A tryptophan set in a strand of the ribosomal silencing factor RsfS marks the site this nanobody covers, where aromatic and aliphatic side chains lie beside a helix rich in glutamate. Nothing here rests on measured affinity: structures and outcomes alike are predictions.

The target, from a Terrabacteria group organism: MEINGEELARLITKAADDKKALDINILDLRGISILADYFVICSGKTEIQVKAIARAITGEVEEELDIELKRKEGMDQAKWVLLDYADVIVHIFQQEEREFYELERLWGDAKEVTWES

The starting nanobody: EVQLVESGGGVVQPGGSLRLSCAASGFTAVFYAMYWYRQAAGIERELIAYIFGPGRTYYVDSVKGRFTISRDNSENTMYLQMNSLRAEDTGLYYCARGELGDYGPDRSASEYKHWGQGTLVTVSS

Predicted structure:
Amino acid sequence: MEINGEELARLITKAADDKKALDINILDLRGISILADYFVICSGKTEIQVKAIARAITGEVEEELDIELKRKEGMDQAKWVLLDYADVIVHIFQQEEREFYELERLWGDAKEVTWES
Amino acid sequence: EVQLVESGGGVVQPGGSLRLSCAASGFTAVFYAMYWYRQAAGIERELIAYIFGPGRTYYVDSVKGRFTISRDNSENTMYLQMNSLRAEDTGLYYCARGELGDYGPDRSASEYKHWGQGTLVTVSS
């Protein structure tokens, strides 16, 4: 029922990894930004893969947890899909858009969370 | 529920300065390309400057070196610092938001979906 932000971020990361998301990074924003407690940032090589990753994440969170997705953006073109779970914001990029935006540089002081499994 | 609200306009003499604000609500501004446009009476809105990504900026030649676009992520607000103002800078100044994943201005202002109401800048002697 209730899960802390780190646990949610790890569940999301596992779902993304199962869909072969690239370069998965969890950023701990606590004490750095009020936008969220964590970002989960990853990439897909194609529009189709980005959409598949997004659907895998939303499906896993809905199946495993009672957490409402507050906002979903960018699914039409799937260049950058944003999933807002309040404590955790998920960013799913096509690789070119990730390199161009350099989102992680904006929070370069954030700690990267080691994830496995 | 996306809203953009401009402020900071006013009357100023040539050579003066103004700082415009664009307060954003209903979205996280740092994730989007954000634009300043201006409109003099009787003509189309024209691009002035934009900011996107990690702080990449663009300025049209007529304002380059005089105007500075910036943003404050903690306030969800974009700014336009306007220095060395000239009479031809008079106009209604609008902010606009691009779509997620877009990072350049469209040439047609009618293609943006989210605009503020504008703030008036008058430069007169």

Each chain is numbered sequentially, not by an antibody scheme. All mutations are in the binder, and each step is compared with the parent, the best design so far.

## Step 1

Q: Binder Y103 rests on target F100 and Y101; binder D106 has no steady contact. With Y to I at position 103 and D to G at position 106, does the binder hold on differently?

A: Yes, it is predicted to hold better, and both mutations are kept. I103 meets target E96, E97 and F100. An aliphatic chain may suit this helix better than a ring, though neither mutation is tested alone.

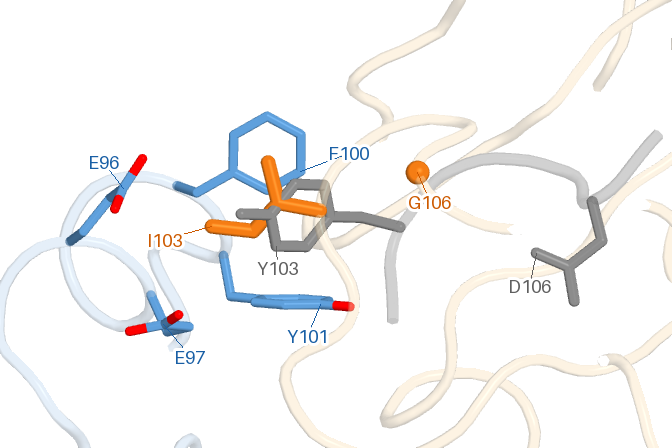
Y to I at position 103 and D to G at position 106 (old gray, new orange), with target E96, E97, F100 and Y101 in blue. In every panel, a dashed line is a polar contact in that particular model; a bond that most other predictions lack is treated as absent in the text.

## Step 2

Q: Binder G101 grazes target K79, W80, E97 and Y101. With G to W at position 101, does the variant bind the target better or worse than the parent?

A: Far worse, by prediction, so the parent stays. No reliable placement of the binder emerges; a large ring probably has no room here.

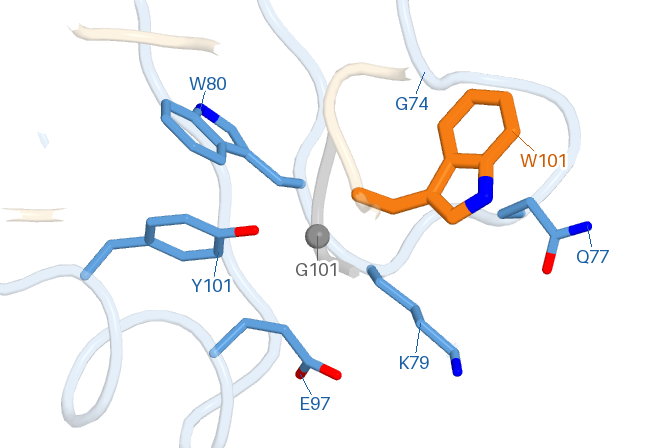
G to W at position 101, with target K79, W80, E97 and Y101.

## Step 3

Q: Binder F52 lies against target F100 and Y101. If we introduce F to V at position 52, does binding go down?

A: No, predicted binding goes up, and this becomes the parent. V52 keeps both partners, so a compact side chain may fit against the two rings with less crowding.

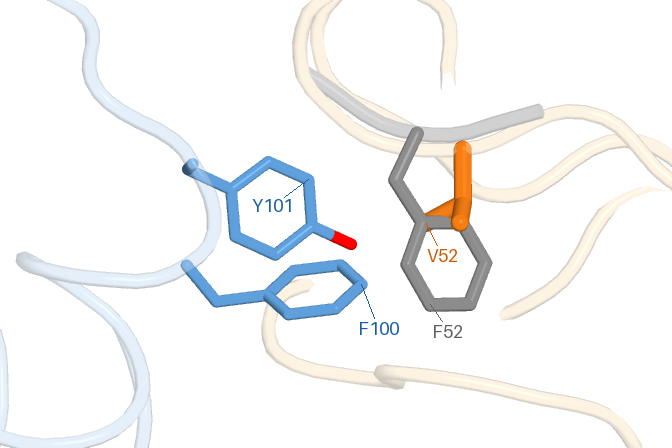
F to V at position 52, with target F100 and Y101.

## Step 4

Q: Binder T28 touches target L35, and binder A33 brushes target Y101. Do T to Y at position 28 and A to K at position 33 change the hold?

A: Yes, the modelled hold improves, and both carry forward. Each position keeps its old partner, so these contacts do not explain the gain.

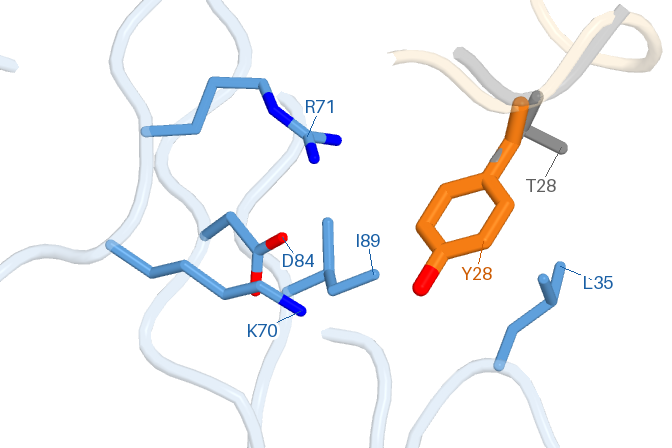
T to Y at position 28, with target L35, R71 and D84.

## Step 5

Q: Binder Y28 touches target L35, binder G101 skims target W80 and its neighbors, and binder D102 hydrogen-bonds through its backbone to target Y101. Is binding better or worse with Y to W at position 28, G to D at position 101 and D to E at position 102?

A: Predicted binding drops sharply, and none is kept. W28 adds target I34, E102 preserves the bond, and D101 presses on target K79 and W80. Given step 2, crowding at 101 is the likeliest cause.

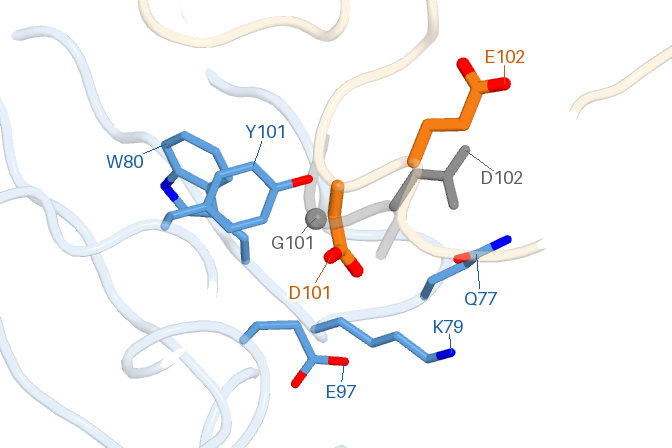
G to D at position 101 and D to E at position 102, with target K79, W80 and Y101.

## Step 6

Q: Binder F27 grazes target R71; binder I103 covers target E96, E97, F100 and Y101. Do F to Q at position 27 and I to Y at position 103 lower binding?

A: Yes, computed binding drops, and the parent stands. Q27 reaches target L35, and Y103 hydrogen-bonds to target E96. Despite that bond, the ring may fit less well, echoing step 1, though losing F27 could also matter.

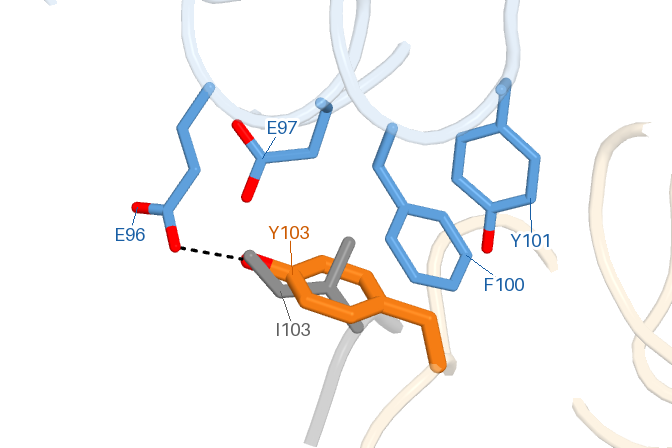
I to Y at position 103, with target E96, E97, F100 and Y101.

## Step 7

Q: Binder V30 touches target W107; binder P105 and A109 lack steady contacts. Does the hold change with V to F at position 30, P to E at position 105 and A to P at position 109?

A: Yes, the predicted hold weakens, and all are discarded. F30 keeps target W107 and adds target L35, which leaves the loss unexplained. The proline changes might reshape CDR3.

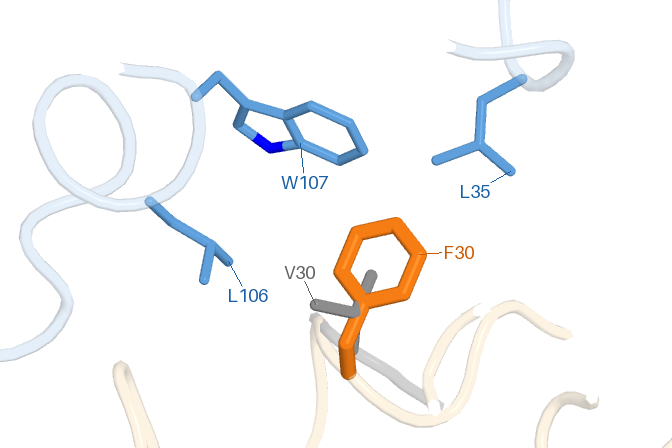
V to F at position 30, with target L35, L106 and W107.

## Step 8

Q: Binder D102 hydrogen-bonds to target Y101. Is D to V at position 102 better or worse?

A: Neither; predicted binding is about the same, and D102 stays. V102 makes the same backbone bond, which probably explains why the side chain matters little.

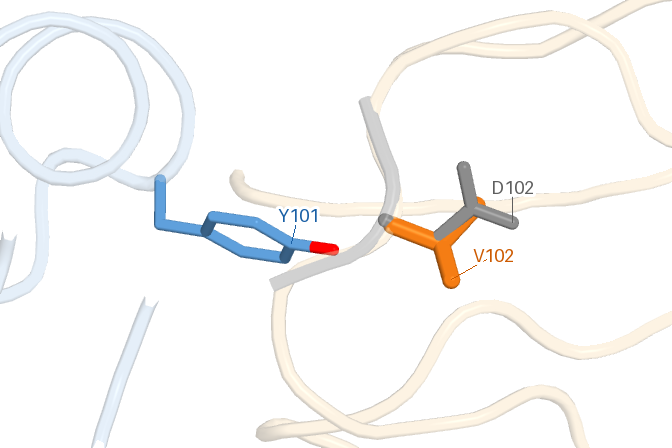
D to V at position 102, with target Y101.

## Step 9

Q: Binder Y28 touches target L35, and binder I103 lies along the target's acidic helix. Does binding fall with Y to T at position 28 and I to R at position 103?

A: Yes, modelled binding falls, so neither is kept. T28 still meets target L35, and R103 forms salt bridges with target E96 and E97. These contacts do not reveal which mutation is costly.

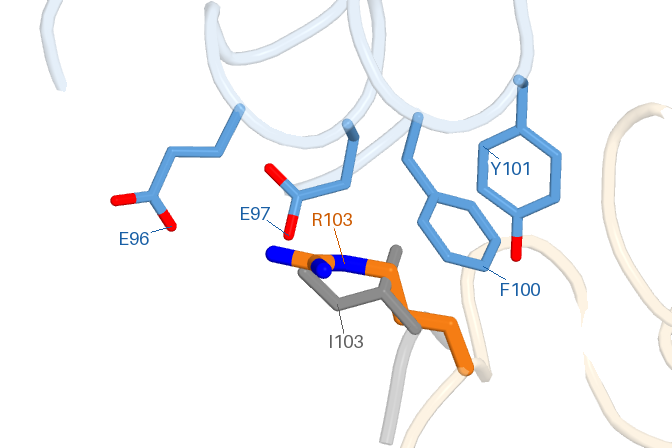
I to R at position 103, with target E96, E97, F100 and Y101.

## Step 10

Q: Binder R56 hydrogen-bonds to the backbone of target F100 and pairs with target E102; binder I103 covers the acidic helix. Do R to K at position 56 and I to G at position 103 alter the hold?

A: Yes, a weaker hold is predicted, and the parent remains. The binder shifts, K56 has no steady partner, and G103 only skims target F100. Two anchors probably go at once.

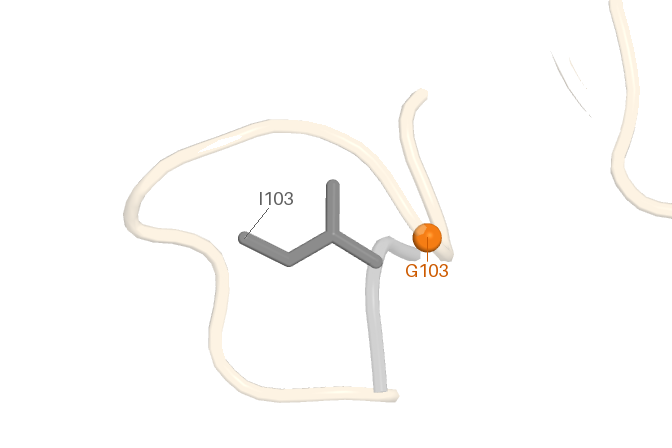
I to G at position 103, with the old binder laid onto the new pose.

## Step 11

Q: Binder Y28 touches target L35, binder A29 has no steady partner, and binder V52 meets target F100 and Y101. Is binding better or worse with Y to T at position 28, A to L at position 29 and V to L at position 52?

A: Much worse in the prediction, and none carries forward. Without a trustworthy structure, the cause cannot be assigned.

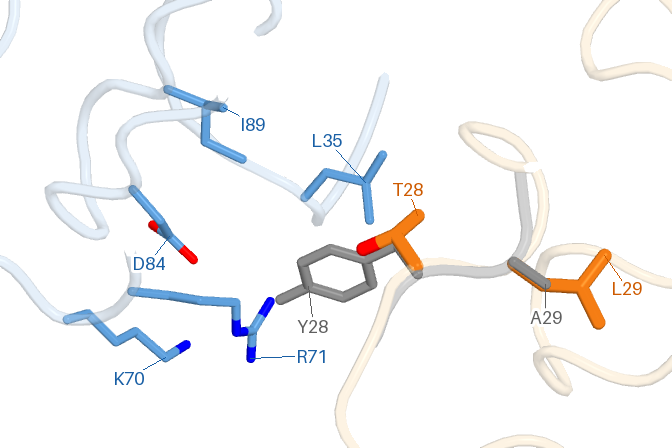
Y to T at position 28 and A to L at position 29, laid onto the parent's pose, with target L35, R71 and D84.

## Step 12

Q: Binder G26 grazes target R71, and binder R56 engages target F100 and E102. Binder F31 sits among target F39, W80, L82, H91, L103 and W107. Do G to Q at position 26, F to W at position 31 and R to K at position 56 reduce binding?

A: Yes, predicted binding drops, so the parent stays. Q26 makes a backbone hydrogen bond to target R71, W31 trades target L103 for L35, and K56 loses both partners. As in step 10, lysine may lack arginine's reach and bonding geometry.

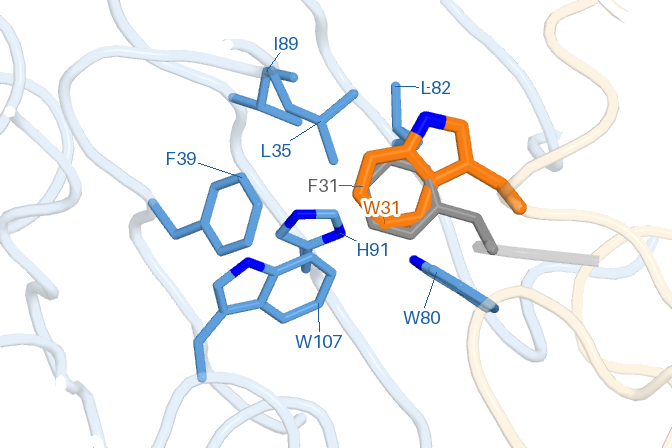
F to W at position 31, with target F39, W80, L82, H91 and W107.

## Step 13

Q: Binder G101 lightly touches target K79, W80, E97 and Y101. Does G to I at position 101 change the hold?

A: Yes, the computed hold is far weaker, and glycine stays. I101 presses on target K79 and W80. Aromatic, acidic and aliphatic replacements have all fared badly, suggesting a lack of space.

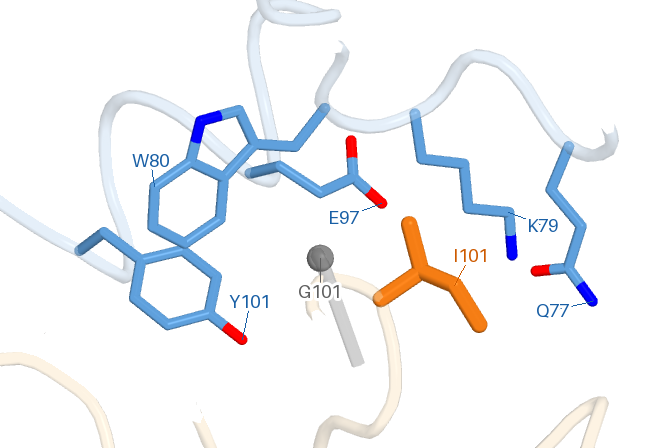
G to I at position 101, with target K79, W80, E97 and Y101.

## Step 14

Q: Binder I103 covers target E96, E97, F100 and Y101. Is I to R at position 103 alone better or worse?

A: Neither; predicted binding is about level, and I103 remains. R103 forms salt bridges with both glutamates and still touches target F100. The cost of stripping water from the charges may offset their pairing. By comparison, step 9's loss points to the removal of binder Y28.

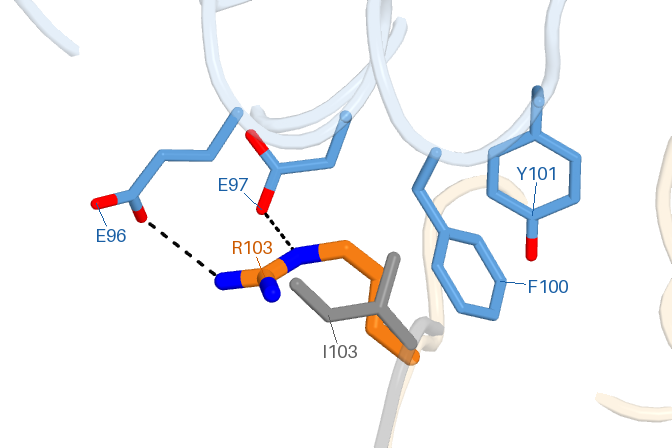
I to R at position 103, with target E96, E97, F100 and Y101.

## Step 15

Q: Binder F31 occupies the pocket beside target W80; binder E99 and P105 have no steady contacts. Does binding go down with F to W at position 31, E to H at position 99 and P to D at position 105?

A: No, predicted binding rises, and all three are kept. W31 again trades target L103 for L35, H99 reaches target Q77, and binder P54 gains target L103 and W107. The larger ring may fill the pocket better, with its companions causing step 12's loss, but no mutation is isolated.

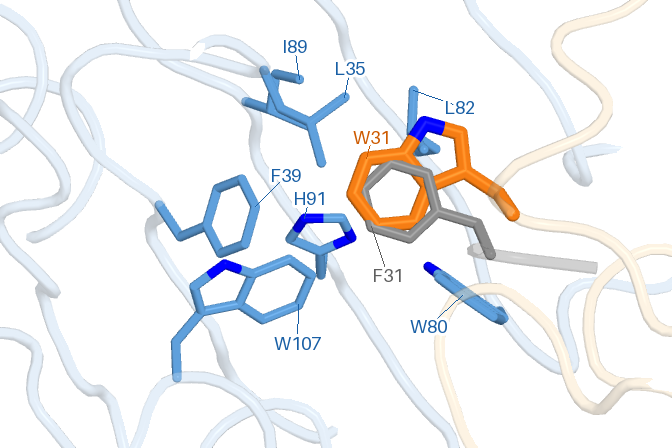
F to W at position 31, with target L35, F39, W80, H91 and W107.

## Step 16

Q: Binder P54 nestles against target L103, L106 and W107, and binder R56 grips target F100. Do P to L at position 54 and R to S at position 56 affect the hold?

A: Yes, the predicted hold weakens greatly, and neither is kept. The binder shifts, L54 meets only target E102, and S56 has no steady contact. Losing both hydrophobic packing and arginine's hydrogen bond probably unseats CDR2.

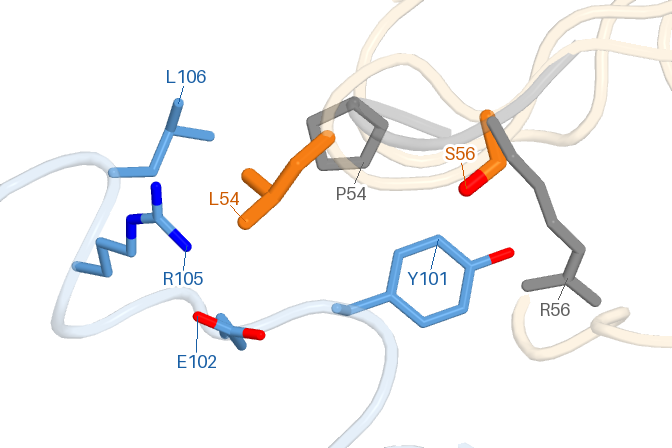
P to L at position 54 and R to S at position 56, the old binder laid onto the new pose, with target Y101, E102, R105 and L106.

## What the target wants

The overall best comes from step 15 and is predicted to bind far better than the start, with a confidently modelled interface.

Its sequence: EVQLVESGGGVVQPGGSLRLSCAASGFYAVWYKMYWYRQAAGIERELIAYIVGPGRTYYVDSVKGRFTISRDNSENTMYLQMNSLRAEDTGLYYCARGHLGDIGDGRSASEYKHWGQGTLVTVSS

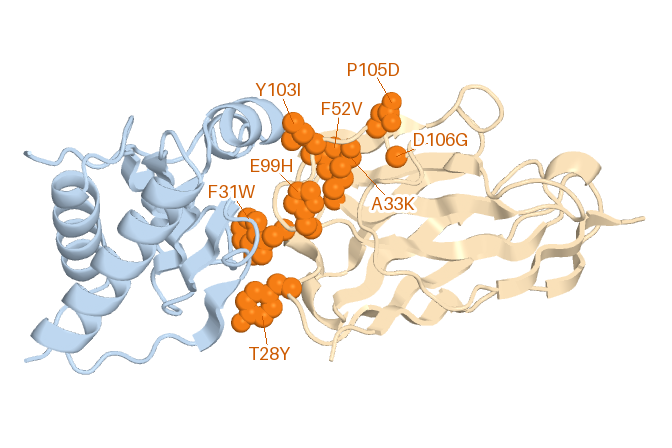
The final complex, target pale blue and binder pale orange, with side chains that differ from the start as orange spheres.

In CDR1, the predictions favor an aromatic residue at 31 in the pocket around target W80. Binder Y32 hydrogen-bonds to target E73, and binder Y28 ends up against target R71 and bonded to target D84. In CDR2, they favor compact valine at 52 against target F100 and Y101, proline at 54 on the hydrophobic patch, and arginine at 56 bonding to the target backbone.

In CDR3, binder L100 rests on target W80, position 102 contributes through its backbone, and 103 favors isoleucine or arginine along the acidic helix. The clearest thing to avoid is replacing binder G101. Less certainly, since other mutations accompany them, the predictions also disfavor losing binder P54 or R56, or placing glycine or tyrosine at 103.